# Tracing the interface between a minibinder and a Leptospira MqsA antitoxin

The target is a type II toxin-antitoxin system MqsA family antitoxin from Leptospira: MKEKVWKDCPSCGSRDSMQYKKKQKFTAKVHGSDETVNVTDLDGYFCSVCGEGIYTRQSQAKINEEVARVKAIIASKEVTVSEVIKVEELTGLLKTTRQNIHSMMKTGKLPYVIVSGEMKPYRATLTKARELVKKSKVRSLISH

The starting design is a 68-residue minibinder: EKVELIFYIPVDGKKKKVEFEADDDLDDDAYDRSMELYEELAEAVRENPDLRKASRRLFRKLRRQVQQ

A model of the two together, with the target as the first chain:
Amino acid sequence: MKEKVWKDCPSCGSRDSMQYKKKQKFTAKVHGSDETVNVTDLDGYFCSVCGEGIYTRQSQAKINEEVARVKAIIASKEVTVSEVIKVEELTGLLKTTRQNIHSMMKTGKLPYVIVSGEMKPYRATLTKARELVKKSKVRSLISH
Amino acid sequence: EKVELIFYIPVDGKKKKVEFEADDDLDDDAYDRSMELYEELAEAVRENPDLRKASRRLFRKLRRQVQQ
């Protein structure tokens, strides 16, 4: 789909300072951990004055997926097998498919753990899903 | 849960409160919403350079929410 073209920097306000760049990198430390996120081959608009950047939709999705994966690795060190739940607990709660639950985990909308190389939902996944259900109900009531 | 992001801008010697509501959901709508908020921010800072420090803080906060 059509991507927004950036000219002026939303961070520092410099006019016509946003430059499209390819093959950029994203590096971040996960809060409360020594683990880092490293993503390469990213495209976006970057300010020539202050250096702040806005990634394309596709590149931001790559970042979000890797952040979710690193958080899952961290969680896997702390979570016991007894905390793993069945996907069916989520499909019923969120009124959606198994495929969509896996997509939500992959993209960072629901936390997960890694068990034998596979994404698995766990206790925190269910907690987040309940929060999403409550948020949806509140929005429906407000939108009168 | 919605996150409110608040900053103040000077208007005729008074501080006016500006609120942005940010969605903590990470779907395609969240990305489009963030792009709209970034554009509003760029316009605000362009029109009033005194907002630059507050704008930088808000931009980083919005970007972090997109990236988690």
């Amino acid at each position: 789909m059509k991507e927004k073209v950036w000219k002026d920097c939303p961070s520092c306000g410099s006019r016509d300072s946003m430059q499209y760049k390819k093959k950029q990198k994203f590096t971040a430390k996960v809060h409360g951990s020594d683990e880092t996120v490293n993503v390469t081959d990213l495209d976006g608009y970057f300010c020539s004055v202050c250096g702040e950047g806005i990634y394309t939709r596709q590149s931001q999705a790559k970042i979000n997926e890797e952040v979710a994966r690193v958080k899952a690795i961290i969680a896997s060190k702390e979570v016991t097998v007894s905390e793993v739940i069945k996907v069916e607990e989520l499909t019923g709660l969120l009124k959606t498919t198994r495929q969509n639950i896996h997509s939500m985990m992959k993209t960072g909308k629901l936390p997960y753990v890694i068990v034998s190389g596979e994404m698995k939902p766990y206790r925190a996944t269910l907690t987040k899903a309940r929060e999403l259900v409550k948020k949806s109900k509140v929005r429906s009531l407000i939108s009168h | 849960e919605k996150v409110e992001l608040i900053f103040y801008i000077p208007v005729d010697g008074k501080k006016k409160k500006v609120e942005f509501e940010a969605d903590d959901d990470l779907d395609d709508d969240a990305y489009d919403r963030s792009m709209e908020l970034y554009e509003e921010l760029a316009e605000a800072v362009r029109e009033n350079p005194d907002l630059r420090k507050a704008s930088r803080r808000l931009f980083r906060k919005l970007r972090r929410q997109v990236q988690q």

The site centers on the target's N-terminal region, where W6, P10 and I54 form a nonpolar patch beside a cysteine-bearing loop running from C9 to G13. Around it lie the charged residues K4, D8, R15, E52 and R57. Farther out are a helix carrying Q60 and N64 and the C-terminal stretch from L132 onward. The binder has two strands, a connecting loop and two helices, with the helices facing the patch.

The structures and binding outcomes here all come from computation, not experiment. Each variant is compared with the parent sequence, meaning the best design up to that point.

## Y to D at position 31

Binder Y31, in the first helix, lies against target T56, R57 and Q60 and hydrogen-bonds to the backbone of Y55 and R57. For the aspartate variant, predicted binding deteriorates.

The model cannot place this binder reliably. Aspartate is probably too short to reach the same backbone groups, and it has no ring to cover the neighboring surface.

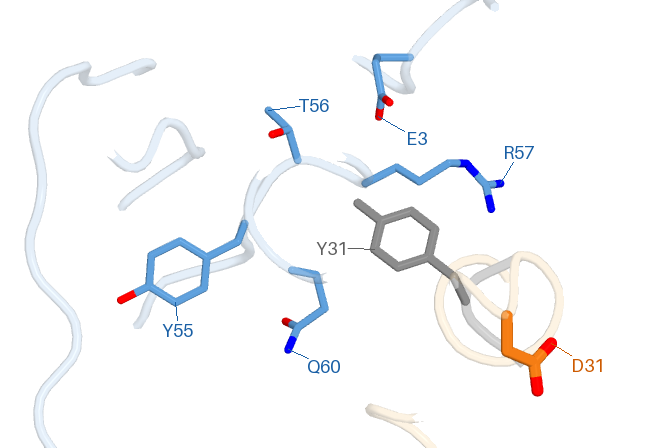
Y to D at position 31, laid onto the earlier pose, with the old side chain gray, the new one orange and target E3, Y55, T56, R57 and Q60 blue. These views use one predicted model apiece and draw its polar contacts as dashes; the description keeps to bonds found in a majority of the models.

## D to E at position 23

D23, on the binder's second strand, forms salt bridges with target K135 and R139. Should the binder carry glutamate here, its affinity is expected to rise.

Yet E23 makes no consistent contact with the target. The mutation keeps the charge and adds a methylene group, and the contacts do not explain the gain. E23 joins the parent sequence.

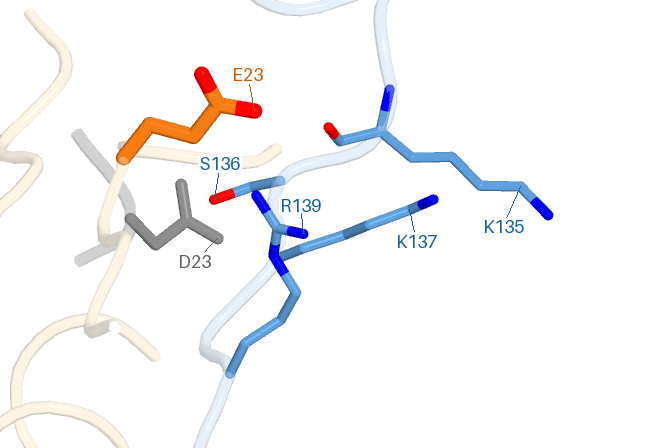
D to E at position 23, with target K135, S136, K137 and R139.

## K to A at position 16

Binder K16, also on the second strand, has no lasting partner on the target. Replacing it with alanine hurts computed binding badly.

No dependable pose emerges, and no lost contact at this position accounts for the result. Alanine is a poor strand former, so the cost may lie within the binder's own fold.

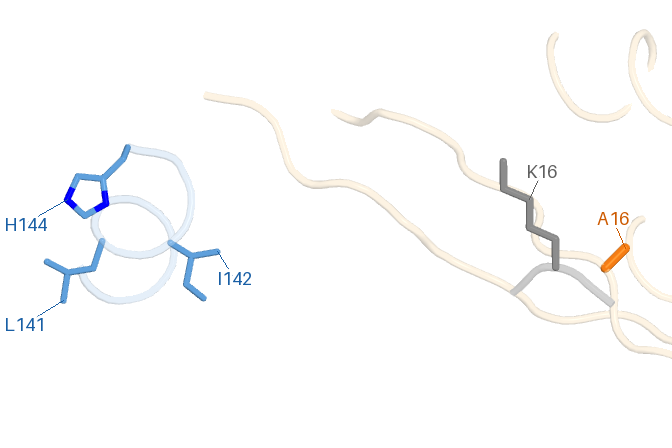
K to A at position 16, with target L141, I142 and H144.

## Y to M at position 38 and V to Q at position 66

Y38, in the binder's first helix, covers target W6, P10 and I54. V66, in the second, rests on target Q60 and makes a backbone hydrogen bond to N64. After both mutations, the binder is predicted to lose affinity relative to the parent sequence.

Its placement is too uncertain to read contacts from. Taking a ring off the nonpolar patch is a plausible cause, but either mutation could contribute.

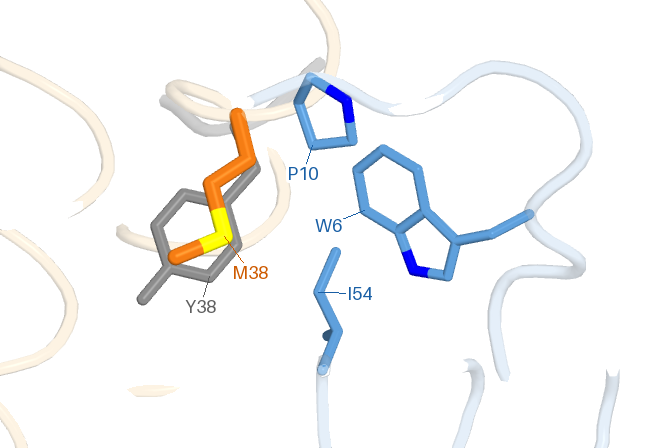
Y to M at position 38, with target W6, P10 and I54.

## E to Y at position 21 and D to Y at position 25

In the parent sequence, neither strand residue E21 nor loop residue D25 holds a steady target contact. For the double tyrosine variant, modelled binding weakens.

Y21 now meets target I142, Y25 meets K128 and L132, and binder D24 gains a salt bridge to R139 as the pose moves. The added contacts may come at the price of a poorer overall fit.

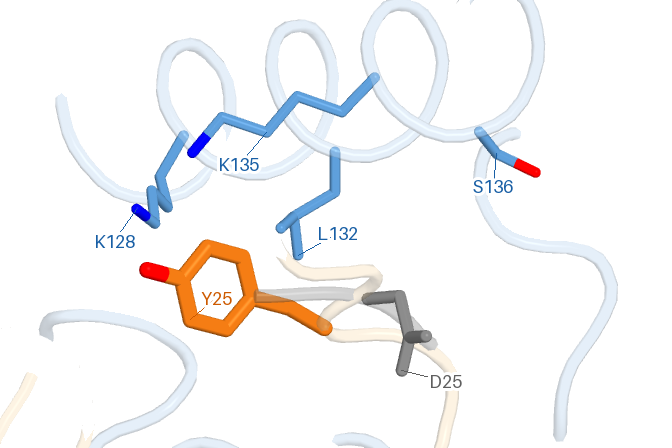
D to Y at position 25, with target K128, L132, K135 and S136.

## E to D at position 39

E39, in the binder's first helix, lies along target K4 and forms a salt bridge with it. Should the binder carry aspartate instead, its predicted affinity falls.

D39 keeps both interactions, but the binder settles differently. I suspect the shorter side chain can hold the lysine only from a less favorable position.

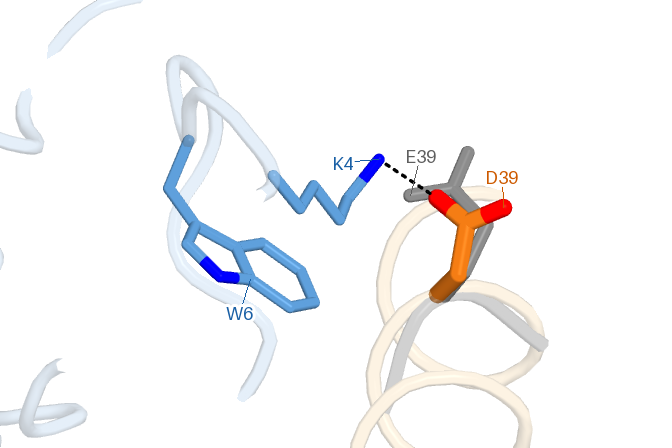
E to D at position 39, with target K4 and W6.

## L to Y at position 26 and A to M at position 42

Binder L26 reaches from the loop to target L132, while A42, in the first helix, sits against target P10. Enlarging both hurts binding severely in the calculation.

The complex has no well-defined arrangement. Tyrosine may be too bulky or polar for the leucine's place, or methionine may fit poorly over P10; the pair cannot tell us which.

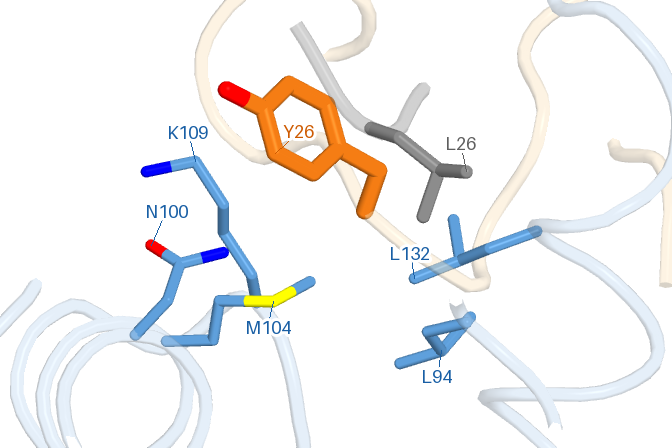
L to Y at position 26, laid onto the earlier pose, with target L94, N100, M104, K109 and L132.

## E to N at position 23

This mutation puts a neutral amide in place of binder E23, which has no regular target partner. After the change, the binder shows a predicted loss in affinity.

N23 is equally unengaged, and the pose shifts. Glutamate might offer long-range attraction to the target's basic tail, but charge alone cannot explain why it also outperforms aspartate.

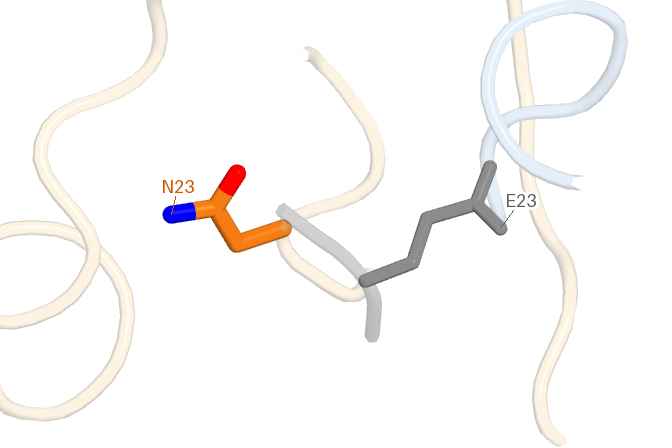
E to N at position 23, with the old binder laid onto the new pose and no target residue near enough to draw.

## Y to M at position 38 and R to Q at position 56

Binder Y38 spans target W6, P10 and I54, and R56, in the second helix, leans on target S11 and C12. For this variant, binding is expected to deteriorate.

M38 keeps W6 and I54 but loses P10, Q56 keeps only S11, and binder S55 loses its hydrogen bond to the P10 backbone. Together the mutations seem to loosen the grip on the cysteine loop. Both variants with M38 fare worse, although neither tests it alone.

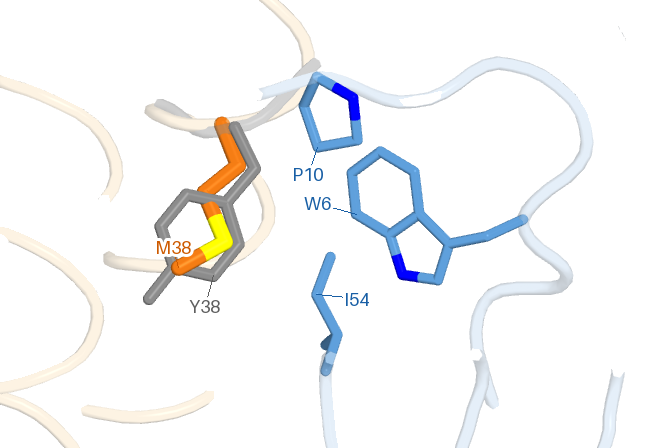
Y to M at position 38, shown against target W6, P10 and I54.

## E to P at position 23 and Q to F at position 67

Binder E23 has no stable contact, while Q67, near the end of the second helix, touches target F26. With proline and phenylalanine in these places, computed affinity falls.

F67 reaches target F26, Q60 and I63 in an altered pose, and P23 stays free of the target. Proline removes a charge and a backbone hydrogen-bond donor from the strand, which could outweigh whatever the ring adds.

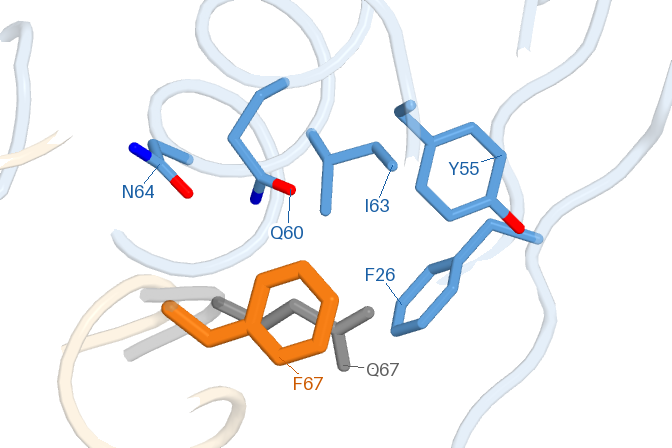
Q to F at position 67, with target F26, Y55, Q60, I63 and N64.

## V to I at position 66

Binder V66 contacts target Q60, and its backbone hydrogen-bonds to N64. Evaluated alone, isoleucine here hurts predicted binding.

I66 maintains neither interaction. Even an extra methyl group may be enough to keep this end of the helix from seating against the target.

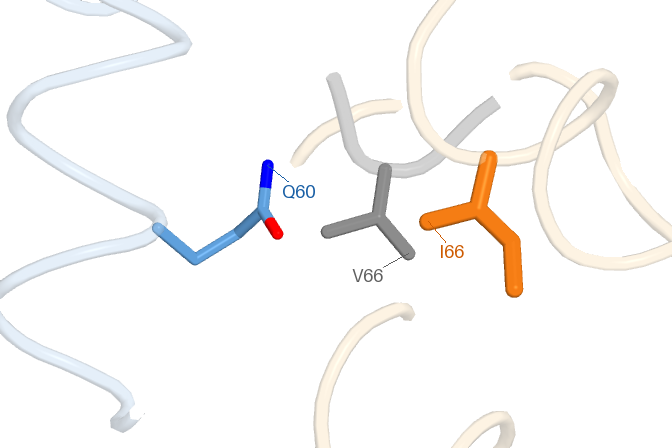
V to I at position 66, with target Q60.

## E to Y at position 21 and S to F at position 55

Binder E21 has no persistent contact, whereas S55, in the second helix, hydrogen-bonds to the backbone of target P10. After these mutations, the binder is predicted to suffer a large loss in affinity.

The model finds no convincing placement. Phenylalanine lacks the hydroxyl and probably crowds the cysteine loop, although Y21, also present in an earlier unfavorable pair, may share the blame.

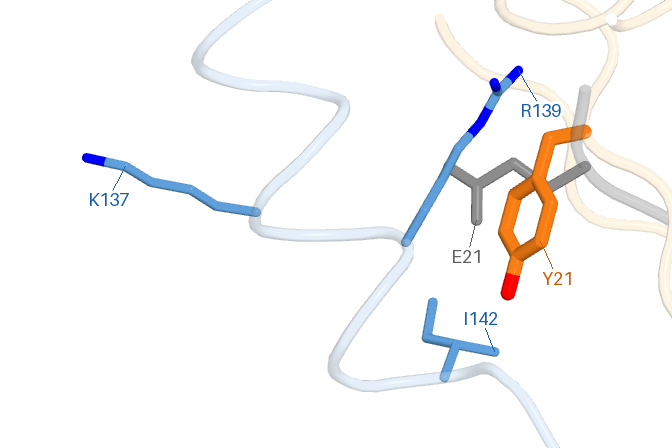
E to Y at position 21, with target K137, R139 and I142.

## L to I at position 26

L26, in the binder's loop, rests against target L132. For the isoleucine variant, modelled binding declines.

I26 touches both L94 and L132 of the target, while binder R46 loses its packing against target R15. Branching closer to the backbone may reshape the loop, with effects felt across the interface.

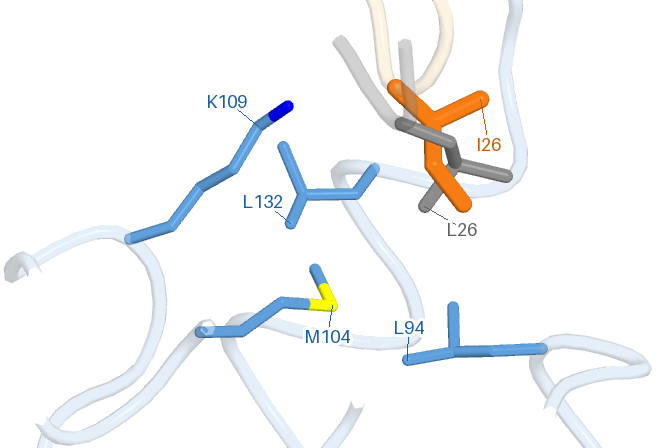
L to I at position 26, with target L94, M104, K109 and L132.

## A to S at position 42 and V to H at position 66

Binder A42 faces target P10, and V66 engages target Q60 and N64. Should the binder carry these two more polar residues, its affinity is expected to drop.

There is no trustworthy pose to inspect. A hydroxyl is an unpromising partner for a proline ring, and histidine is larger than the isoleucine already disfavored at 66, so either could be responsible.

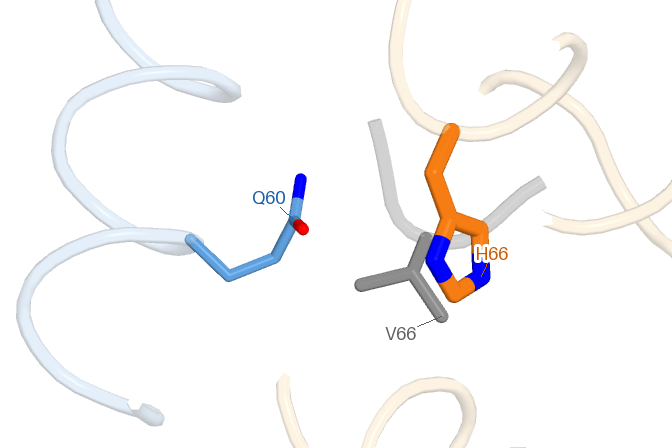
V to H at position 66, with target Q60.

## L to M at position 26 and Q to F at position 68

Binder L26 sits on target L132, and the terminal Q68 only grazes target K71 and G108. This pair of mutations hurts computed binding.

M26 now lies at target Q60 and N64, and F68 meets V30 and K71. Binder E23 gains a salt bridge to target R139, but binder R33 also approaches that positive charge. The loop's move away from L132 and the new repulsion may both be costly.

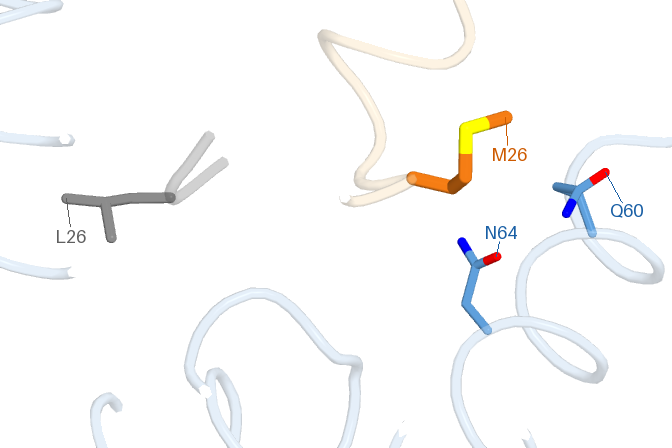
L to M at position 26, with the old binder laid onto the new pose beside target Q60 and N64.

## A to L at position 42

Binder A42 offers just a methyl group to target P10. After mutation to leucine, the binder shows a predicted gain in affinity over the parent sequence.

L42 covers target D8 as well as P10. The pose adjusts, binder R46 packs against D8, and binder S55 gives up its hydrogen bond to the P10 backbone. Leucine probably fills space that alanine leaves empty. Methionine and serine were tried here only alongside other mutations, so they are not clean comparisons. L42 is carried forward.

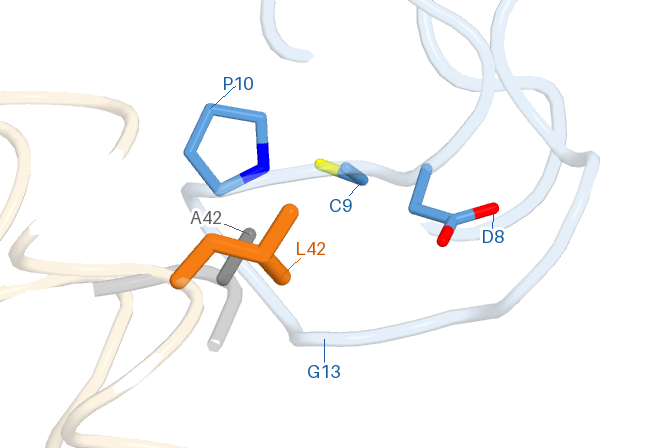
A to L at position 42, with target D8, C9, P10 and G13.

## E to G at position 1 and R to K at position 56

Binder E1 brushes target S140. R56 now shares a backbone hydrogen bond with target S11, lies against C50 and E52, and forms a salt bridge with E52. For this variant, predicted binding persists essentially unchanged.

G1 has no steady contact. K56 keeps the backbone bond and the packing on E52, but loses C50 and the salt bridge. That bridge may be dispensable because binder R60 and R63 are also near E52. Neither mutation is retained.

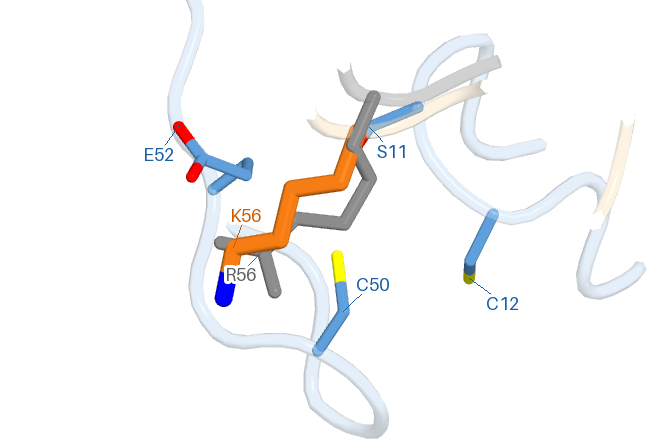
R to K at position 56, with target S11, C12, C50 and E52.

## M to V at position 35 and Q to F at position 67

M35, in the binder's first helix, contacts target K4, W6 and I54, while Q67 now only skims target Q60 and N64. Should the binder carry both mutations, its computed affinity rises.

V35 keeps K4 and W6, and F67 settles on Q60. Binder R52 gains a hydrogen bond to the target's C12 backbone and a contact with G13, while Y31 loses its bond to the target's R57 backbone and R46 its packing on D8. A compact valine may let the helices sit better, or the ring may help now that P23 is absent. Neither is isolated, and both enter the parent sequence.

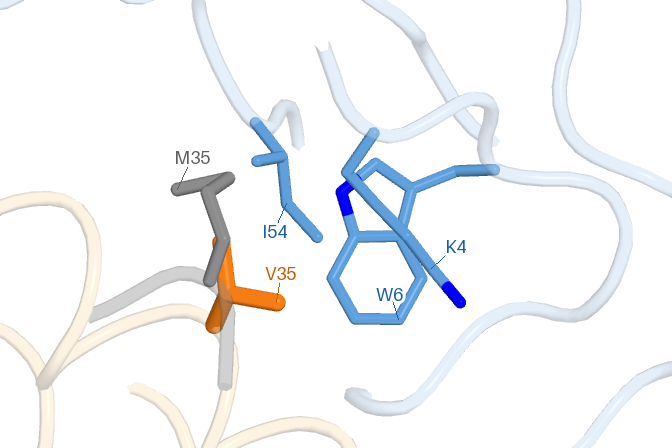
M to V at position 35, with target K4, W6 and I54.

## E to Q at position 40 and V to L at position 45

In the binder's first helix, E40 has no regular target contact and V45 just reaches target G13. Evaluated together, the mutations help predicted binding.

Q40 remains unengaged, and L45 lightly touches target P10, C12 and G13. Binder L42 gains target W6 and Y31 bonds to the K4 backbone, while R52 lets go of C12 and G13. The longer leucine, a better helix former than valine, may improve the seating, though removing the charge at 40 could also matter. Both are kept.

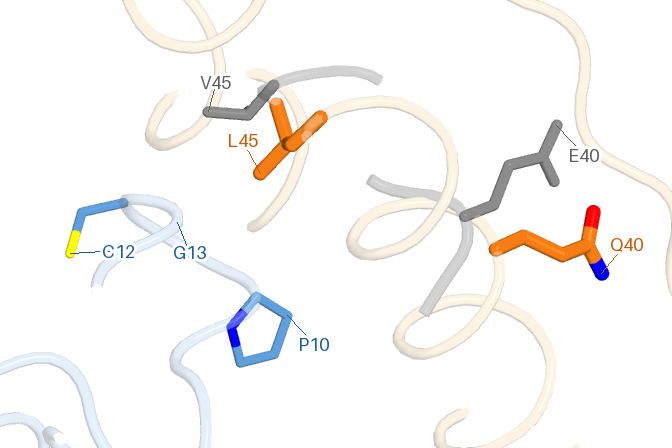
V to L at position 45 and E to Q at position 40, with target P10, C12 and G13.

## The resulting design

The best design overall is: EKVELIFYIPVDGKKKKVEFEAEDDLDDDAYDRSVELYEQLLEALRENPDLRKASRRLFRKLRRQVFQ

It carries E23, V35, Q40, L42, L45 and F67 in place of the starting residues. Its predicted binding is far better than that of the starting design, and its interface is modelled with confidence.

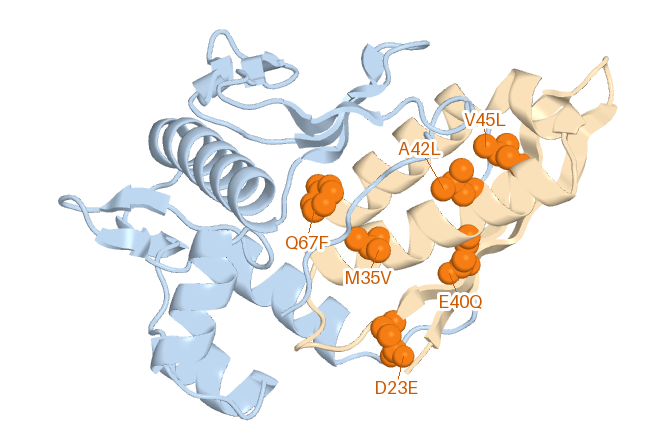
The whole final complex, with the target pale blue, the binder pale orange and the side chains that differ from the start as orange spheres.

## What this target wants from a binder

The predictions favor a nonpolar face over target W6, P10 and I54, built from aromatic Y38 and F59 and aliphatic V35 and L42. Leucine at 42 has the cleanest support, since it improves on alanine by itself. V35, Q40, L45 and F67 are supported only in pairs, and F59 only by its contacts. At the edges, the models prefer tyrosine at 31 for packing and hydrogen bonding, leucine at 26 against target L94 and L132, and probably a small polar residue at 55 beside the cysteine loop.

Complementary charges surround this core in the final model. Binder E39 pairs with target K4, D29 and D32 with R57, D24 with R139, and R46 with D8, while binder R56, R60 and R63 converge on target E52. The binder's first strand also holds the target's tail, with I6 and F7 at L141.

The predictions argue against aspartate at 31 or 39, isoleucine at 26, and side chains larger than valine at 66. They also favor keeping K16 and E23, although neither is a steady contact. Extra aromatic contacts at the periphery are no guarantee of improvement, so each mutation is best judged by how the whole binder sits on the target afterward.